Client: What surface does this minibinder cover on its target, a bacterial JAB domain-containing protein?

The target is MKDLFDYYEGEQERCGLIIDGAIFETPNVHPDPKEGFEIDAADVVRYIDQIEGIWHTHPGASSVLSGADKAYMEMWPDVSHFIVGLEGITEYKVENGVVLDANHIPR

The starting binder is LSKGERKRVRLSILIIYSKGGKVLFTFKLDTVITSDEELRKVKKVYNIYKNFAEKNGDYTERESIEE

A model of the two together, with the target as the first chain:
């Protein structure tokens, strides 16, 4: 997942999916894309049975999850979650309804 | 769905807010479904978002996804 660093660019959060081990970027359709991310519903539906992970970037900030990120991750307990920050990439997963740090890739 | 049959699916805007009432995300889909497999996928995703919205916040009006 080191290739997620290539998406750490710009002033808005970028986001997408992991499908068949590959990074797939989706448009951030959040009404305030500097402050949050939202994956287009059509893309979620199209790939629902193939999603292995969900990722987004934190422009100018760390890979530590926010309260909103935690809530979002709880909606998707069966996939890996990746946040790309200034210092690296943190992977989160959900175990028994609890969001846990699973891995970290330093820049 | 039968071959050639189409259904219009219009799903409500889901507003799930975090602490302080900020918008967390929306779910909005307005599309035409031409197969049972597409309909299954729509229902699966809609139920994920709906269940989360019901547990975590308010949500706005919705329409049926199959009729």
């Amino acid at each position: 997942m080191k290739d997620l660093f290539d998406y750490y660019e710009g002033e808005q959060e970028r986001c997408g999916l992991i499908i068949d081990g590959a990074i797939f970027e989706t448009p951030n359709v959040h009404p305030d894309p500097k402050e949050g991310f939202e994956i287009d519903a059509a893309d979620v539906v199209r790939y629902i049975d193939q999603i292995e992970g969900i990722w987004h970037t934190h422009p100018g900030a760390s890979s530590v999850l926010s309260g909103a990120d935690k809530a979002y991750m709880e909606m998707w307990p069966d996939v890996s979650h990746f946040i790309v920050g200034l210092e690296g990439i943190t992977e989160y997963k959900v175990e028994n309804g609890v969001v846990l740090d699973a891995n970290h890739i330093p820049r | 769905l039968s071959k050639g049959e189409r259904k219009r699916v219009r799903l409500s805007i889901l507003i799930i807010y975090s602490k302080g009432g900020k918008v967390l995300f929306t779910f909005k889909l307005d599309t035409v479904i031409t197969s049972d497999e597409e309909l299954r996928k729509v229902k699966k995703v809609y139920n994920i978002y709906k269940n989360f919205a019901e547990k975590n916040g308010d949500y706005t009006e919705r329409e049926s996804i199959e009729e």

Consultant: It covers a mostly hydrophobic patch formed by two helices and nearby loops. The binder's second strand meets target Glu38, Ala41, Ala42, Ala68 and Met75. Its helix lies against target Val44, Val45, Ile48, Ala71, Met75 and Trp76, and forms salt bridges with Asp49. All structures and outcomes here are computed rather than measured, with each mutation's effect inferred from how a structure prediction model scores the interface.

Client: The first round changes binder Leu24 to Ala and Lys41 to Phe. How does it compare with the template, the best design so far?

Consultant: It is far inferior by the score. On the strand, Leu24 rests against target Ala68, whereas the shorter alanine only grazes target His30. On the helix, Phe41 meets target Ile48 just as lysine does. Lost packing may matter, but the two mutations cannot be separated.

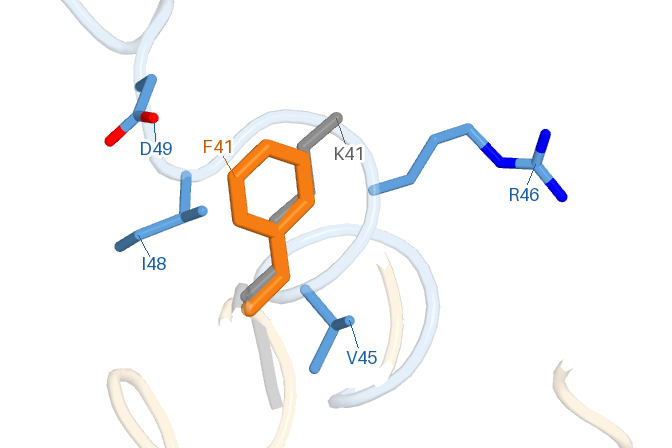
Binder Lys41 to Phe near target Val45, Arg46, Ile48 and Asp49, with the old side chain gray, the new one orange and target residues blue. Here and below, any dashes link polar atoms that lie close in one sampled model; a bond that most other predictions lack is treated as absent in the text.

Client: What about Lys28 to Arg with Val42 to Asp?

Consultant: By the score, that pair is inferior. Either side chain at strand position 28 only brushes target Ala41. Helix residue Val42 packs against target Val45, which aspartate hardly reaches. A carboxylate is plausibly a poor neighbor for that hydrophobic side chain.

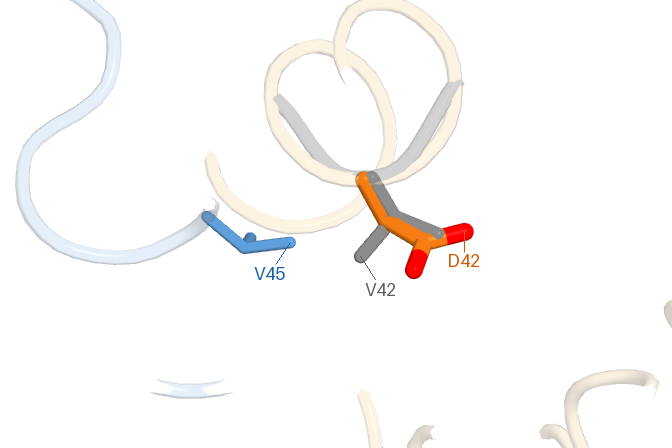
Binder Val42 to Asp beside target Val45.

Client: And binder Thr26 to Lys with Val45 to Leu?

Consultant: The score is about level. The strand gives up Thr26's hydrogen bond to target Glu38. Leucine keeps the helix's contacts with target Val44, Val45 and Ile48 and adds Ala41 and Trp76, while binder Phe25 gains target Ala71 and Tyr72. Gains and losses may cancel, and neither mutation is kept.

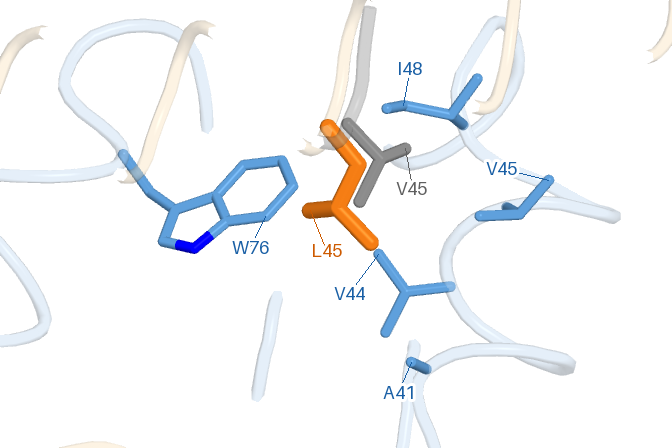
Binder Val45 to Leu among target Ala41, Val44, Val45, Ile48 and Trp76.

Client: What does Lys55 to Arg do on the binder's helix?

Consultant: It leaves the score essentially unchanged. Lysine has no lasting contact with the target, and arginine only skims target Glu74. The template stays as it is.

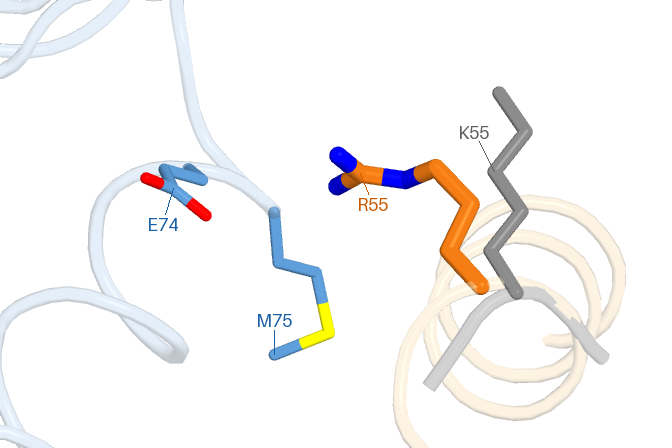
Binder Lys55 to Arg near target Glu74 and Met75.

Client: How about Lys28 to Arg with Arg40 to Ala?

Consultant: This round roughly ties with the template and is not adopted. Arg28 stays marginal at target Ala41. Alanine removes the helix's salt bridge from position 40 to target Asp49, but binder Glu37 also no longer sits near that like charge, which may compensate. Since Arg28 is tolerated here, Asp42 is the likelier cause of the earlier drop.

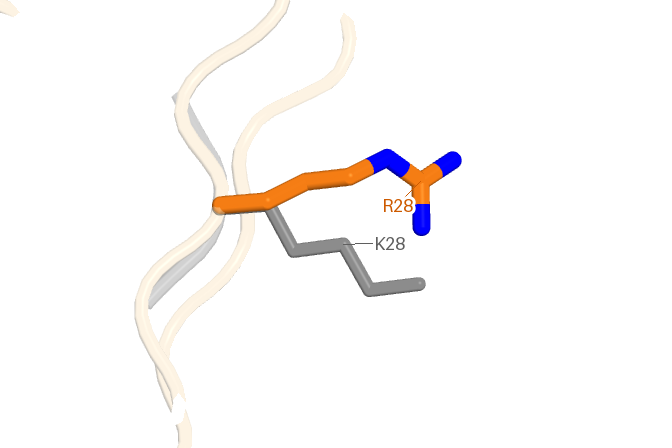
Binder Lys28 to Arg, with no target residue near enough to show.

Client: What happens with Tyr49 to Trp on the binder's helix?

Consultant: It comes out about even by the score. Both rings lie against target Met75. Binder Phe25 picks up target Ala71 and Tyr72 without evident benefit, and Tyr49 stays.

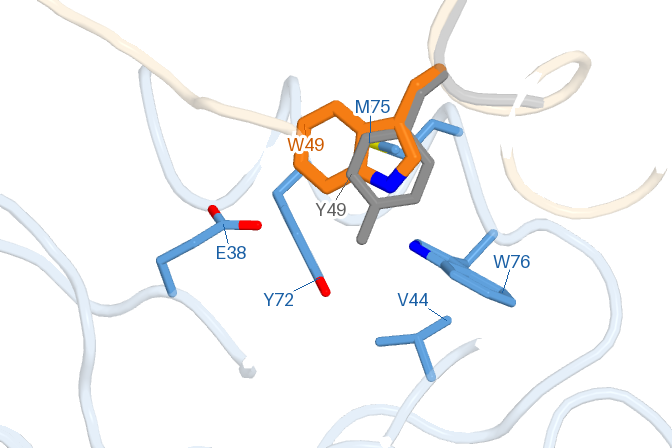
Binder Tyr49 to Trp with target Glu38, Val44, Tyr72, Met75 and Trp76.

Client: And binder Lys44 to Leu with Ile48 to Ala?

Consultant: The score rates these helix mutations inferior. Leucine loses both Lys44's packing against target Ile48 and its salt bridge to Asp49. Alanine keeps target Trp76 but loses Met75. Binder Val45 gains target Trp76, while the strand lets go of target Ala68 and Glu38. Either shortened reach or lost charge pairing could be responsible.

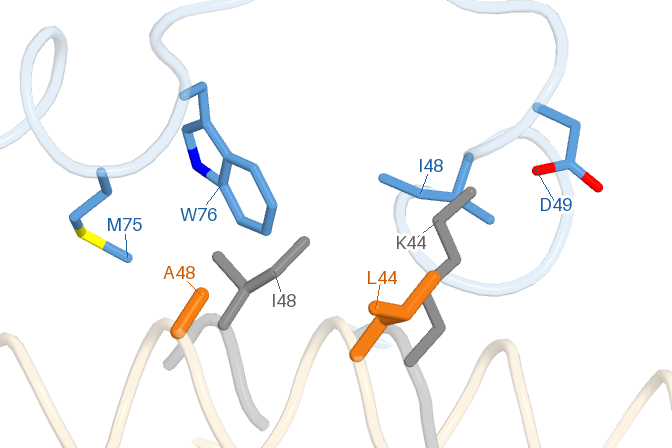
Binder Ile48 to Ala and Lys44 to Leu facing target Ile48, Asp49, Met75 and Trp76.

Client: What of Lys28 to Pro with Phe52 to Met?

Consultant: That design is inferior by the score. Methionine preserves the helix's contacts with target Ala71 and Met75. Proline no longer brushes target Ala41, and binder Leu24, Phe25 and Thr26 lose target Ala68, Met75 and Glu38, respectively. Proline lacks a backbone NH and may distort the strand, though its effect is not isolated.

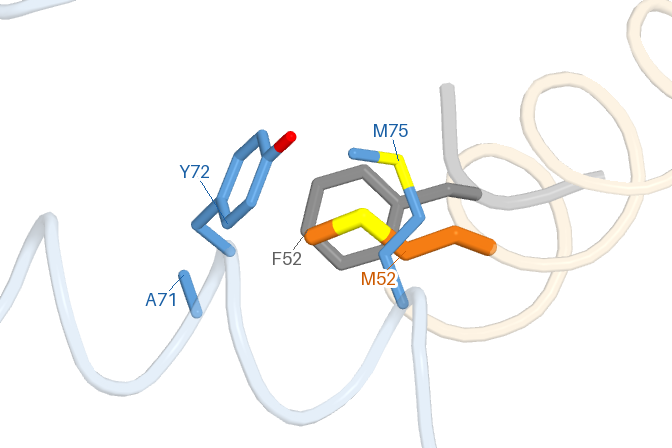
Binder Phe52 to Met beside target Ala71, Tyr72 and Met75.

Client: How does binder Val45 to Ile fare?

Consultant: It is inferior by a wide margin in the score. Isoleucine touches the same target Val44, Val45 and Ile48. Binder Phe25 gains target Ala71, while Leu24 loses target Ala68. A larger beta-branched side chain may shift how the binder sits, but the contacts hardly explain so large a drop.

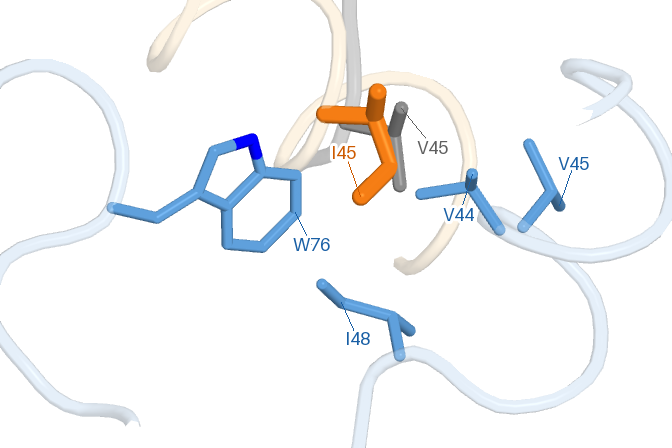
Binder Val45 to Ile among target Val44, Val45, Ile48 and Trp76.

Client: And binder Lys41 to Gln with Val45 to Leu?

Consultant: Together they are inferior by the score. Glutamine retains target Ile48, and leucine again adds target Ala41 and Trp76, but the strand loses target Ala68 and Glu38. Leucine's earlier tie casts some suspicion on Gln41, although the accompanying mutations differ.

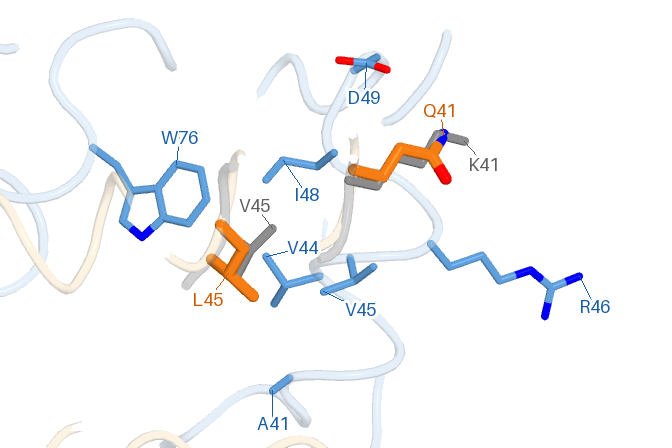
Binder Val45 to Leu and Lys41 to Gln with target Ala41, Val44, Val45, Arg46, Ile48, Asp49 and Trp76.

Client: What does binder Val42 to Ile give?

Consultant: A design that is superior by the score. Isoleucine still packs against target Val45, which binder Phe27 now also reaches, and Phe25 gains target Ala71 and Tyr72. The extra carbon may help helix and strand close around target Val45. The Phe25 contacts also appear in tied rounds, so they seem insufficient alone. Ile42 joins the template.

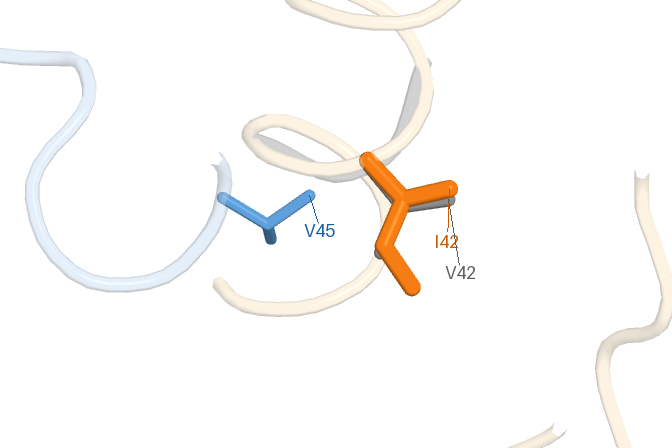
Binder Val42 to Ile beside target Val45.

Client: How does Tyr49 to Trp do on this template?

Consultant: Here the score finds it inferior. Tryptophan keeps target Met75, but binder Phe27 loses target Val45. The bigger ring may disturb packing that the starting design lacks, which would fit the earlier tie.

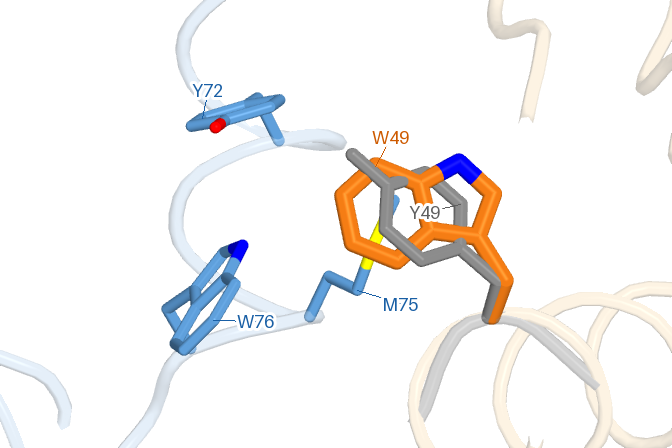
Binder Tyr49 to Trp near target Tyr72, Met75 and Trp76.

Client: What about Lys55 to Arg with Asp58 to Ser?

Consultant: By the score, the pair is superior. Where lysine has no stable partner, Arg55 hydrogen-bonds to the backbone of target Glu74, a role suited to its long reach and guanidinium group. Loop position 58 makes no persistent contact either way. Arg55 alone ties on the starting design, so the gain may also depend on Ser58 or Ile42. Both mutations enter the template.

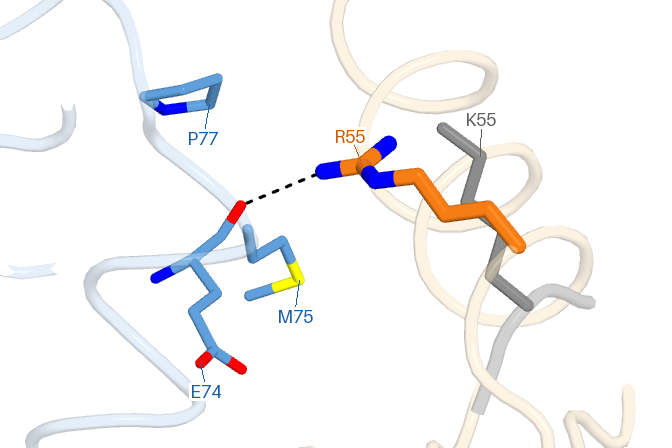
Binder Lys55 to Arg near target Glu74, Met75 and Pro77.

Client: And Phe27 to Leu with Tyr49 to Trp?

Consultant: That round is far inferior by the score. Strand residue Phe27 covers target Ala41 and Val45, whereas the smaller leucine merely grazes Ala41. Trp49 adds target Trp76 to Met75, but binder Phe52 loses a contact the template makes with target Glu74. Either mutation could contribute.

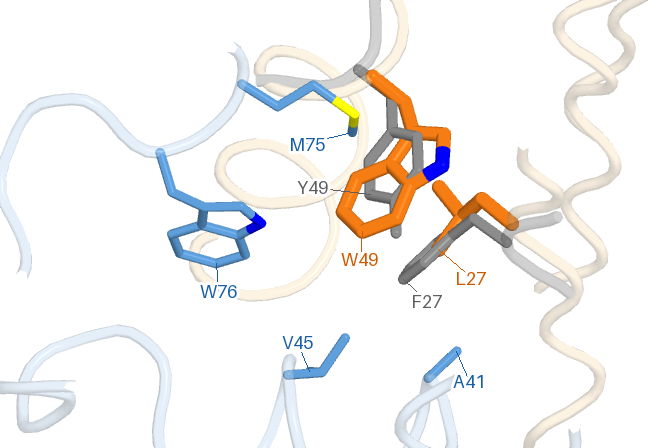
Binder Tyr49 to Trp and Phe27 to Leu with target Ala41, Val45, Met75 and Trp76.

Client: What does Tyr49 to Trp do alone on the same template?

Consultant: The score again marks it far inferior. Position 49 still meets target Met75, while binder Phe27 again loses target Val45, suggesting indirect disruption. Tryptophan alone suffices for a large drop, so the cost of Leu27 remains unknown.

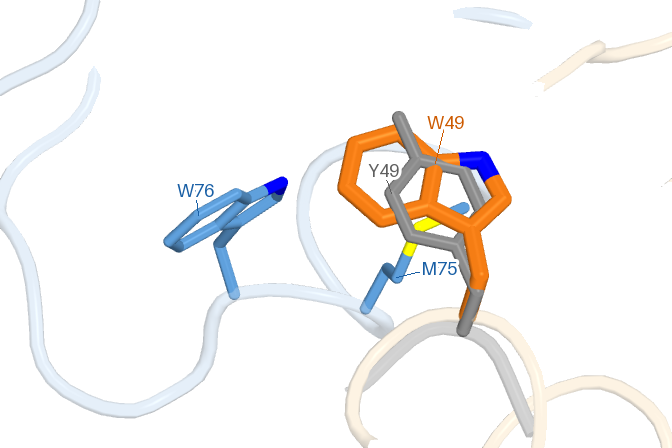
Binder Tyr49 to Trp beside target Met75 and Trp76.

Client: And Ile16 to Val, on the binder's first strand?

Consultant: It is inferior by the score. Neither residue steadily touches the target, so the contacts offer no explanation. Altered packing within the binder is one possibility.

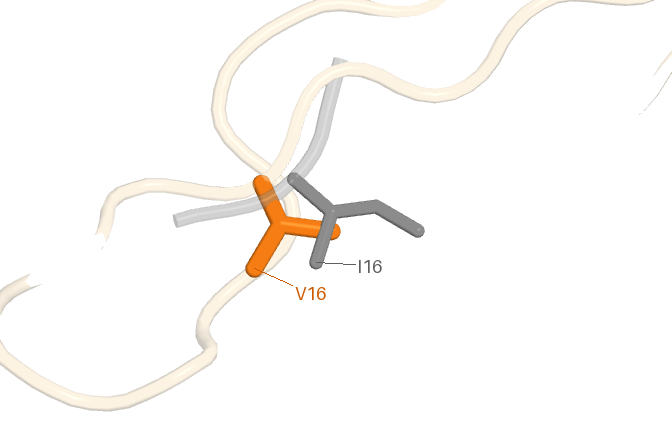
Binder Ile16 to Val, with no target residue near enough to show.

Client: Which design is best overall?

Consultant: The one carrying Val42 to Ile, Lys55 to Arg and Asp58 to Ser. It is far superior to the start by the score, and its interface is predicted with confidence.

Its sequence is LSKGERKRVRLSILIIYSKGGKVLFTFKLDTVITSDEELRKIKKVYNIYKNFAERNGSYTERESIEE

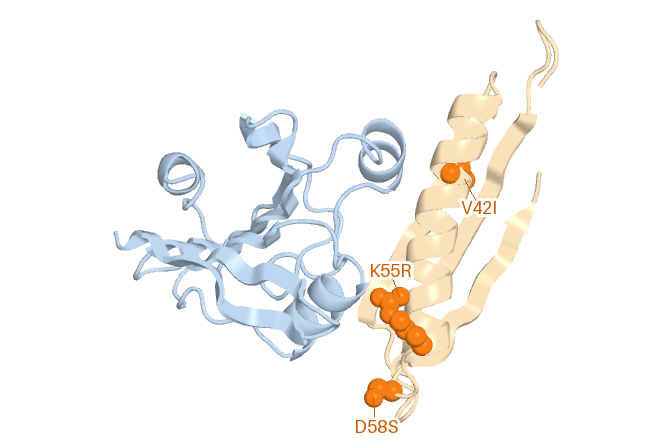
The whole final complex, with the target pale blue, the binder pale orange and the side chains of binder Ile42, Arg55 and Ser58 as orange spheres.

Client: So what does this target want from a binder?

Consultant: The predictions favor closely fitted hydrophobic side chains over both target helices. Binder Phe27, Leu29, Ile42 and Val45 cover the stretch from target Ala41 to Ile48. Binder Leu24, Phe25, Ile48, Tyr49 and Phe52 cover the stretch from target Ala68 to Trp76.

At the edges, the favored design uses long, basic side chains. Binder Lys41 and Lys44 lie against target Ile48, Lys44 pairs with target Asp49, and Arg55, accompanied by Ser58, reaches the backbone of target Glu74. The salt bridge from binder Arg40 appears dispensable.

In the binder, the predictions disfavor isoleucine at 45, valine at 16 and, once Ile42 is present, tryptophan at 49. Paired mutations argue more tentatively against aspartate at 42, proline at 28, shrinking Leu24 or Ile48, and replacing Lys41 or Lys44. Added bulk seems to help only where the neighboring strand keeps its packing against the target.